# A minibinder against a Flavobacteriales phage tail assembly protein

The starting design is a 63-residue, three-helix minibinder set against a phage tail assembly protein from Flavobacteriales. All structures and outcomes here are computed predictions, plausible but untested by experiment.

Target sequence: MSYDLQALKAQHGNKLSELKFTTSEDQELTFVLKKPTRSVIEAIALLKSDSSKTSKASKIMLANCVVAGPMEELEDGEVYATVLEVVGKLFTKASFEVKKL

Starting design: SPEETVERTVNTVLAYIDNIQLLAAKKAGKEGKLPLDEALDAYEDFTQEEQQELPSEAEAAVQ

Backbone model:
């Protein structure tokens, strides 16, 4: 996948991350990620007592934080979980092993 | 499994948000958690070093 980094930075800011990984089917995928906004953090926090928190929060996390990539591949459970796990790290202060842009 | 990873990820993010509320309360000299909007206001004023004081339960290597 190719993407226009300068256009993405103009639209989403300079603090983007690139996630590149290979699936168990030997497919290499690339996604570009951004940190969650305050409104997203607030929306996720409201779900703490929601019995559907896992499905609702994960959809919000991906919709906000994945700014480029093959979105159709997120239908696959392995791809969905892998991308979501990395997005989850963007909610924390810890260092990431993903390539910073 | 993918489903377990998704559940673990969401729970870790929720725990991290709780930790923001706990840290903000501690810095204000209070017990428990600050209300979320107050905690997020305080979090925006945290220095880089203060933001690194938050525990990171969600960190995992890219698979």
């Amino acid at each position: 996948m190719s993407y226009d980094l300068q256009a993405l930075k103009a639209q989403h800011g300079n603090k983007l991350s690139e996630l590149k990984f290979t699936t168990s089917e030997d497919q290499e995928l690339t996604f570009v990620l951004k940190k969650p906004t305050r409104s997203v953090i607030e929306a996720i926090a409201l779900l703490k007592s929601d019995s559907s928190k896992t499905s609702k929060a994960s959809k919000i996390m991906l919709a906000n934080c994945v700014v480029a990539g093959p979105m159709e591949e997120l239908e696959d459970g392995e791809v969905y979980a892998t991308v979501l796990e990395v997005v989850g790290k963007l909610f924390t202060k810890a260092s990431f092993e993903v390539k910073k842009l | 499994s993918p489903e377990e990873t998704v559940e673990r990820t969401v729970n870790t993010v929720l725990a991290y948000i709780d930790n923001i509320q706990l840290l903000a309360a501690k810095k204000a000299g209070k017990e428990g958690k600050l209300p979320l909007d107050e905690a997020l206001d305080a979090y925006e004023d945290f220095t880089q070093e203060e933001q690194q004081e938050l525990p990171s339960e969600a960190e995992a290597a890219v698979q």

Helix 1 supplies most of the interface. Its V6, T9, V10, V13, L14, Y16 and I17 cover a largely nonpolar surface that includes target I41, I44, A57, L84 and F91, while its D18 forms a salt bridge with target K48. On helix 2, L36 and L40 lie around target E42, and D37, D41 and E44 engage target R38.

## Helices 2 and 3

Round 1. L40Y, Q51N and Q52T together probably impair binding. Binder L40 rests against target R38, I41 and E42, whereas tyrosine keeps only R38. The pose shifts and binder D41 loses its salt bridge, suggesting that the ring fits poorly here. Positions 51 and 52, on helix 3, make no lasting contact before or after.

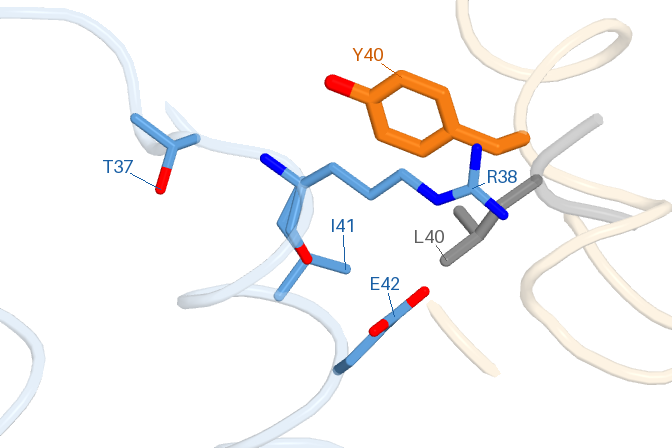
L40Y near target R38, I41 and E42, with the old side chain gray, the new one orange and target residues blue. Dashes in these pictures mark polar contacts in a single prediction; some don't hold up in repeat predictions, and the text doesn't count them.

Round 2. Once E31S, Q48E and Q51L are introduced, the design is predicted to bind more tightly. Unlike the glutamine, L51 reaches target K93, and binder Y43 also settles against that lysine, whose long carbon chain can support nonpolar packing. Positions 31, in a loop, and 48 stay out of contact, so L51 is the likeliest contributor, though it is not tested alone. All three replacements are carried forward.

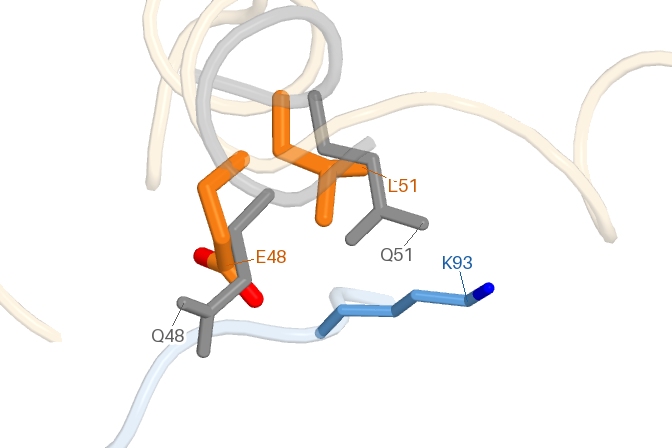
Q51L and Q48E with target K93, the old binder laid onto the new pose.

## Around target F91, K93 and R38

Round 3. V13H with A61Q, and binding to the target: the predicted direction is downward. Binder V13 sits against target G88 and F91; histidine keeps F91 but exchanges G88 for target I44. A larger, more polar side chain may suit this nonpolar spot less well. On helix 3, Q61 also gives up the alanine's contact with target E85.

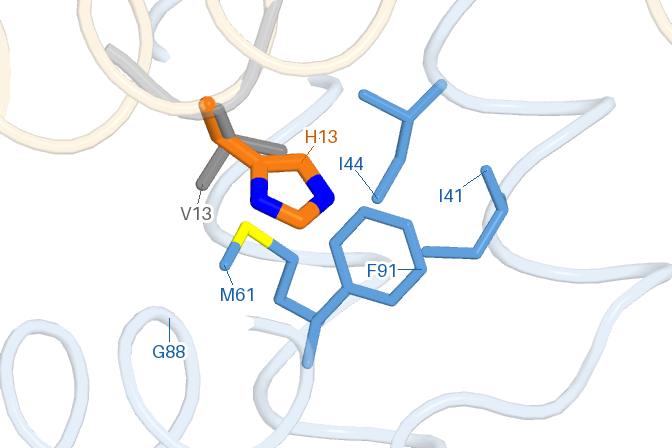
V13H among target I44, M61, G88 and F91.

Round 4. Y16S, D41T and E59D probably impair binding severely. Serine keeps the tyrosine's contact with target T92 but cannot reach F91. T41 offers target R38 a hydrogen bond in place of a salt bridge, and D59 loses a glancing contact with target A94 and S95. Losing both aromatic packing and a charge pair may explain the size of the drop.

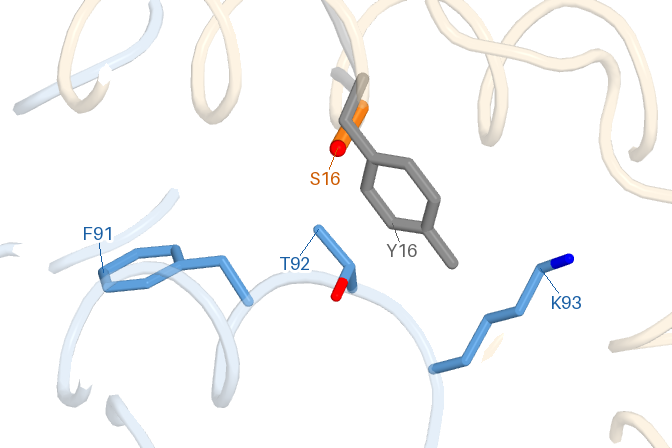
Y16S beside target F91, T92 and K93.

Round 5. Once Y16F, L22R and Y43M are introduced, the design becomes a much weaker binder in the model. F16 preserves the contacts with target F91 and T92, and position 22 stays off the interface. Methionine, however, loses both the packing and the backbone hydrogen bond that Y43 makes with target K93, which is the most visible candidate cause.

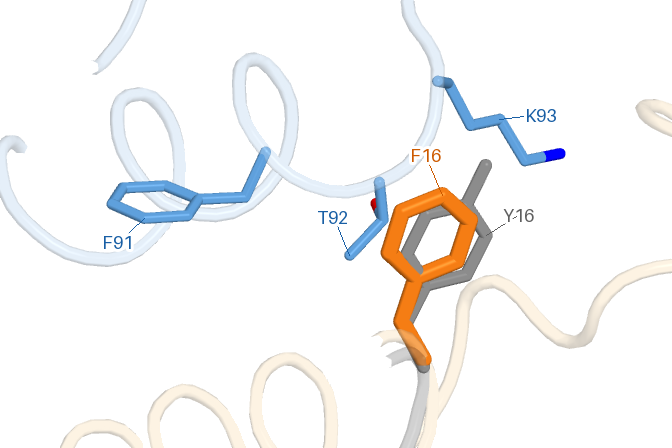
Y16F beside target F91, T92 and K93.

Round 6. For E44Y with A61K, predicted binding stays about level. Binder E44 only grazes target K93, while tyrosine leans on target R38. K61 drops the alanine's contact with target E85, and binder Y43 and L51 no longer press against target K93. Gains and losses may cancel, and the best design so far is still that of round 2.

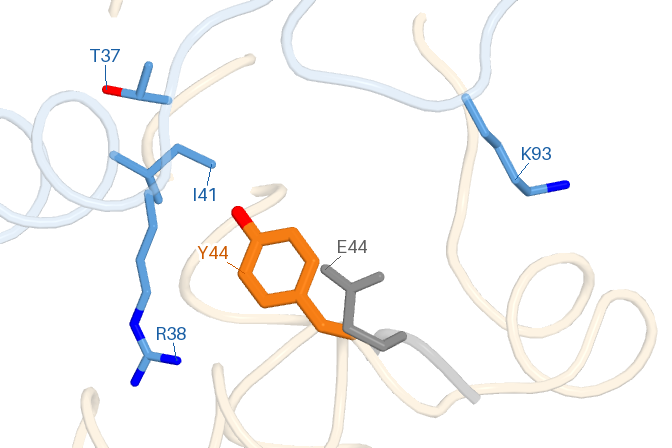
E44Y with target R38, I41 and K93.

## The nonpolar face of helix 1

Round 7. L14V, L40I and A58I probably weaken binding. L14 spans target I44, K48 and K53, but the shorter valine reaches only K48. I40 lets go of target E42, and I58 of target K89. New hydrogen bonds from binder N11 and Y16 apparently do not make up for the thinner packing.

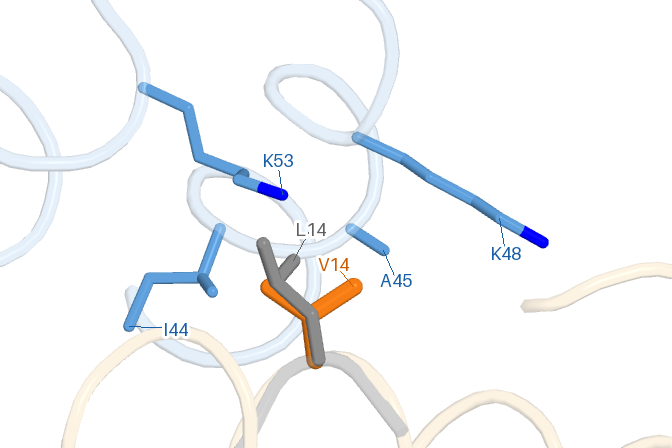
L14V among target I44, K48 and K53.

Round 8. With V10S, Y43W and L51W in place, the binder is expected to hold far more weakly. V10 nestles among target T54, A57 and S58, whereas serine retains only T54, hydrogen bonding to its backbone. W43 leaves target K93 for I41, while W51 stays on that lysine. The new polar bond seems a poor trade for the contacts lost at positions 10 and 43.

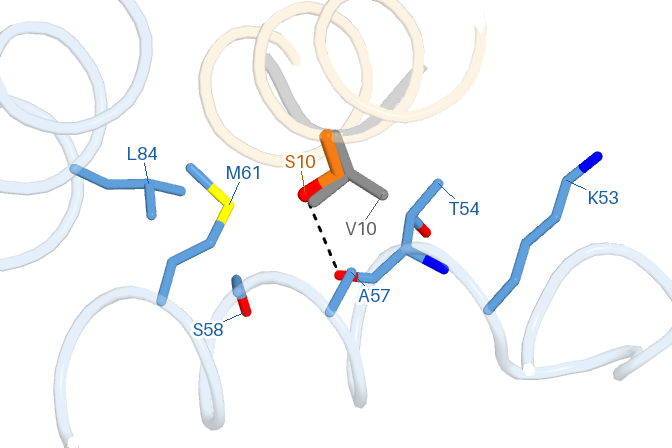
V10S near target T54, A57 and S58.

Round 9. R8F, V13G and E44P, and binding to the target: the predicted direction is steeply downward. The variant cannot be placed reliably, so only the old contacts offer clues. The replacements remove the charge that pairs R8 with target E85 and the side chain that meets target G88 and F91. Glycine and proline may also destabilize helices 1 and 2.

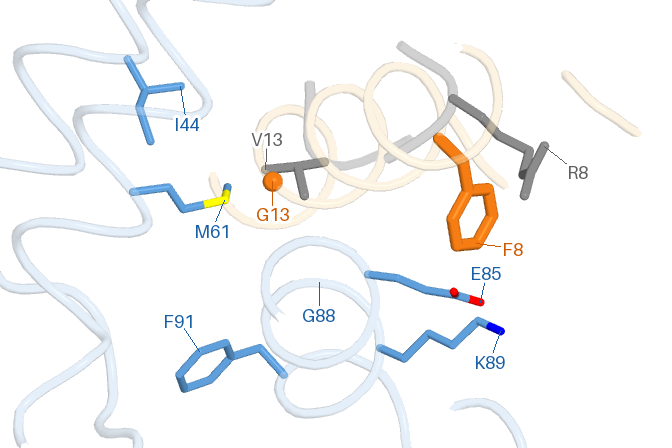
V13G and R8F with target E85, G88 and F91.

## The target loop from T92 to S95

Round 10. Y43E and P55L probably improve binding. E43 stays against target K93, without the tyrosine's backbone hydrogen bond but with a complementary charge. L55 reaches target A94, where proline had no stable contact, and may also make helix 3 more regular. Binder Y16 now hydrogen bonds to the backbone of target K93, and binder E48 to target S95, although binder R8 loses its salt bridge. Both replacements are carried forward, and their shares of the gain are unknown.

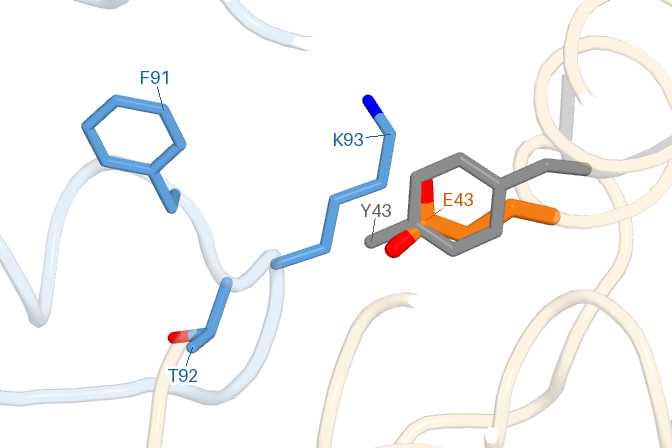
Y43E beside target F91, T92 and K93.

## Contact and outward positions along the helices

Round 11. Once V6M, L40D and E43Y are introduced, predicted binding becomes far weaker, with no dependable pose. V6 had fitted against target Y80, A81 and L84, where methionine may be too long. D40 puts a charge where leucine covered target I41 and R38, and Y43 removes the acid beside target K93. Any of these could contribute.

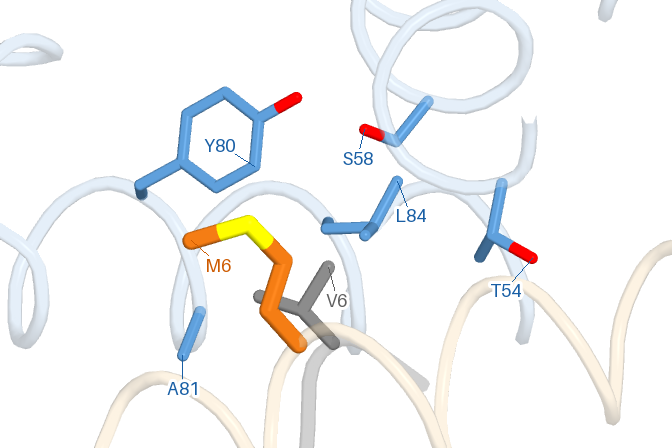
V6M near target Y80, A81 and L84.

Round 12. For D45N, L54A and V62A, the predicted direction of binding is upward. None of these positions, on helices 2 and 3, holds a steady contact before or after, and binder Y16 even loses its packing with target F91. The contacts do not explain the gain. All three replacements join the best design so far.

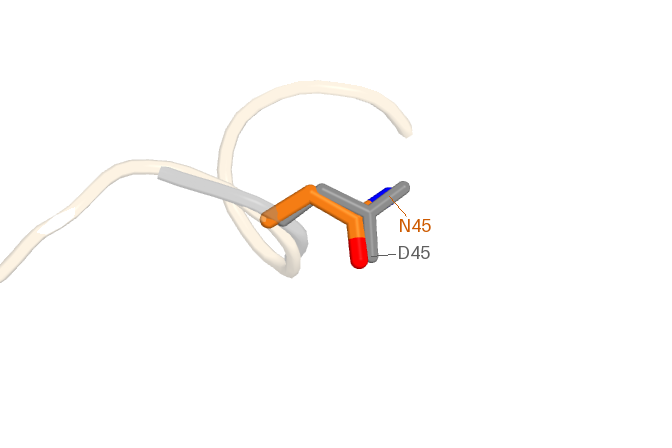
D45N, with no target residue close enough to be drawn.

Round 13. V10Q, D18E and Q52K probably damage binding badly, and the variant's placement is uncertain. Glutamine may be too large and polar for the valine's niche at target T54, A57 and S58. E18 lengthens the acid that pairs with target K48, and K52 replaces a glutamine that hydrogen bonds to the backbone of target S95.

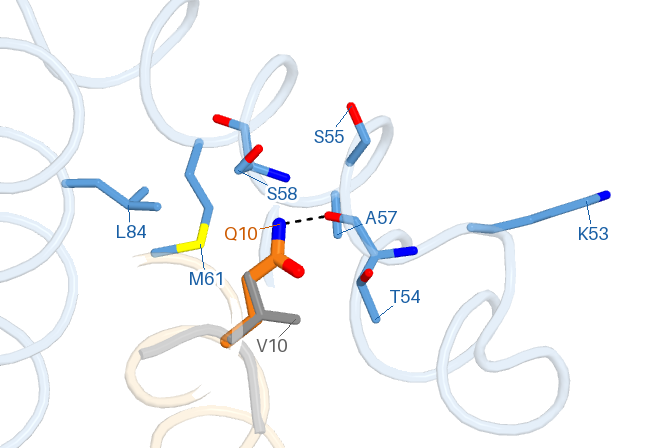
V10Q near target T54, A57 and S58.

Round 14. With Y16I, D37E and E59V, the design becomes a weaker binder in the model. Isoleucine still touches target T92 but lacks the tyrosine's hydrogen bond to the K93 backbone. E37 merely brushes target R38, where D37 made a backbone hydrogen bond, and V59 loses a faint contact with target K89. The missing hydrogen bonds are a plausible cause.

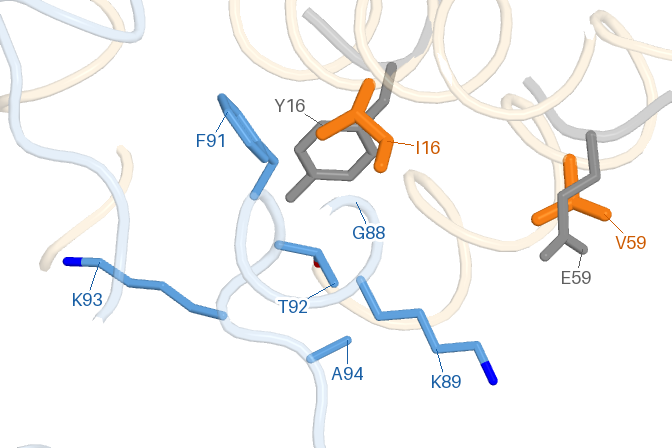
Y16I and E59V with target K89, T92 and K93.

Round 15. L36V with E43Y, and binding to the target: the computed direction is downward. L36 covers target I41 and E42, while valine reaches only E42, and binder I17 loses target A45. Y43 still lies along target K93, but without a negative charge. Shorter reach and poorer charge matching may both matter.

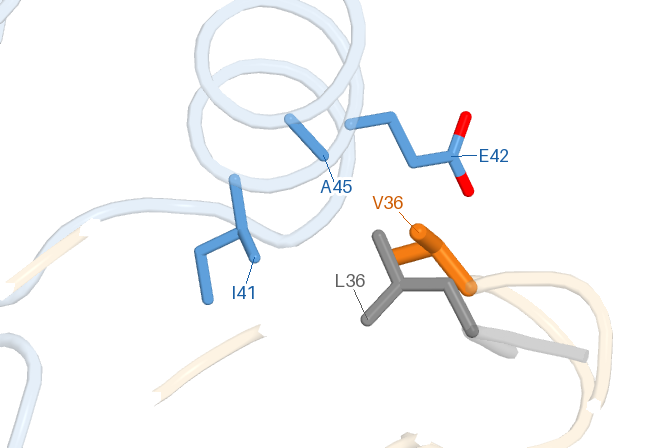
L36V beside target I41, E42 and A45.

Round 16. P2I, V13R and L51F probably cause a large loss of binding. I2 keeps the proline's contact with target G77, and F51 adds target T92 to the leucine's K93 and A94. R13 keeps target F91 but loses G88, while binder Y16 and E43 lose their hold on target K93. As with histidine, a bulky polar residue seems ill suited to position 13.

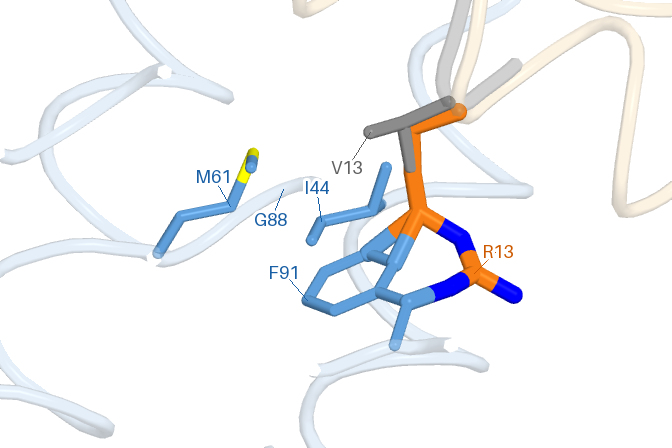
V13R among target I44, M61, G88 and F91.

## The flanks of the interface

Round 17. Once T5H, D18Y and L36W are introduced, the design is predicted to bind far more weakly, and no trustworthy pose emerges. Tyrosine cannot reproduce the salt bridge from D18 to target K48. The larger rings may also crowd the sites where T5 meets target A81 and L36 meets target I41 and E42.

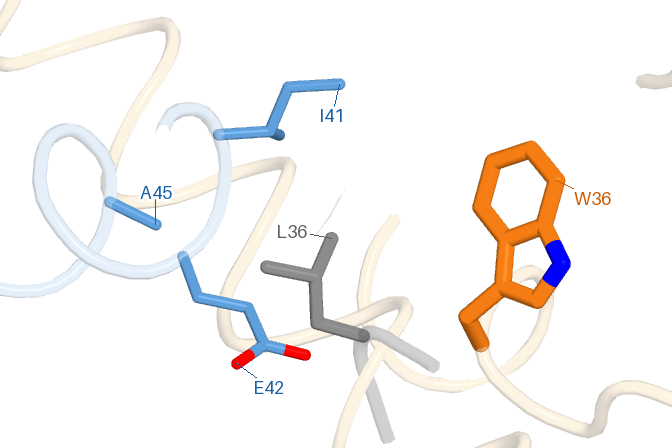
L36W with target I41, E42 and A45, the variant laid onto the earlier design's pose.

Round 18. For Y16F, L51W and L55W, predicted binding moves downward. The tryptophans touch more of the target than the leucines do: W51 adds target T92, and W55 trades target A94 for G88, K89, T92 and F96. F16 gains target F91, but its hydrogen bond to target K93 disappears, as do the salt bridge from binder E44 to that lysine and the bond from binder Q52 to target S95. Extra bulk apparently cannot replace these polar links.

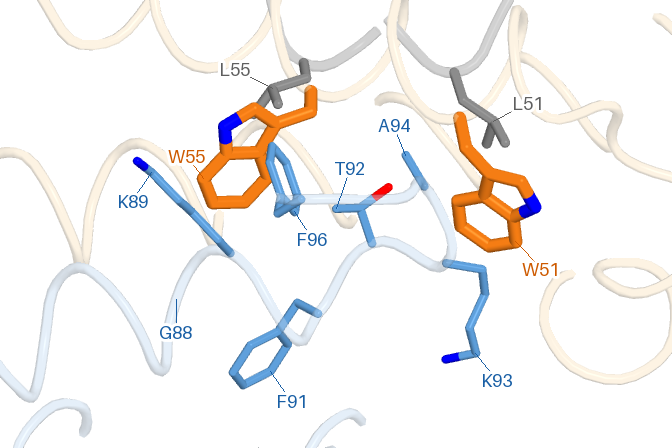
L51W and L55W along target G88, K89, T92, K93, A94 and F96.

Round 19. D37F and L51D probably impair binding greatly. F37 keeps the backbone hydrogen bond with target R38, but D51 abandons the leucine's contacts with target K93 and A94. Binder Y16, E43 and E44 also lose their links to that lysine. This suggests that nonpolar packing at position 51 supports the surrounding contacts in a way an acid cannot.

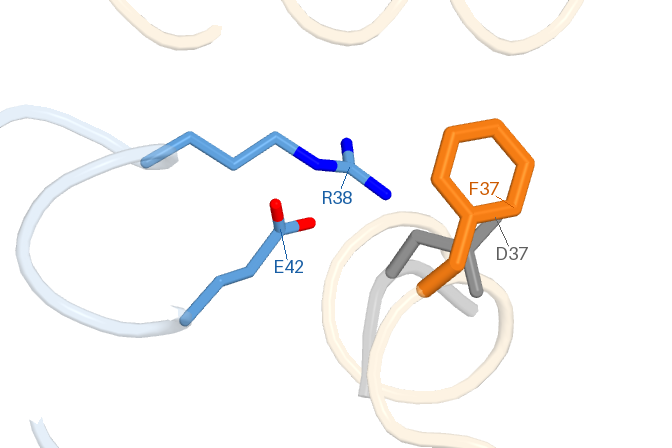
D37F beside target R38 and E42.

## The whole interface

The best design overall is that of round 12, which is predicted to bind far better than the start and has a confidently modelled interface. It carries E31S, Y43E, D45N, Q48E, Q51L, L54A, P55L and V62A.

Final design: SPEETVERTVNTVLAYIDNIQLLAAKKAGKSGKLPLDEALDAEENFTEEELQEALSEAEAAAQ

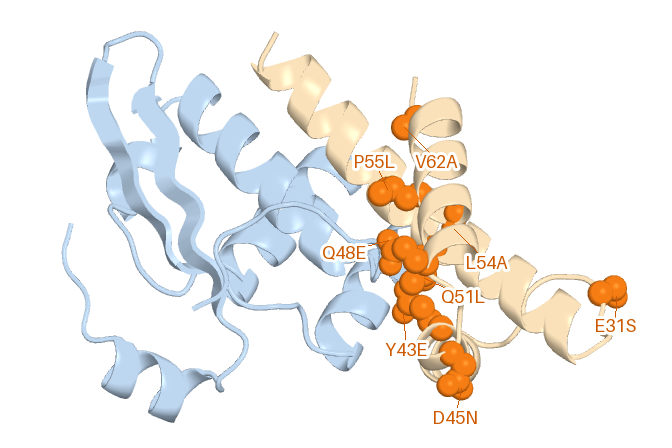
The final complex, target pale blue and binder pale orange, with side chains that differ from the start as orange spheres.

Because replacements come in groups, preferences at single positions are inferences. The predictions favor compact nonpolar side chains at binder positions 6, 10 and 13, alongside I17, with the reach of leucine at 14, 36 and 40. Around that core they favor acids facing the target's basic residues: D18 at target K48, D37 and D41 at target R38, and E43 and E44 at target K93. Along the target loop from T92 to S95, they favor leucines at 51 and 55 and hydrogen bonds from Y16, E48 and Q52.

The predictions argue against polar or bulky residues at binder positions 10 and 13, shorter side chains at 14 and 36, acids at 40 and 51, and large rings that add contact at the expense of hydrogen bonds and salt bridges.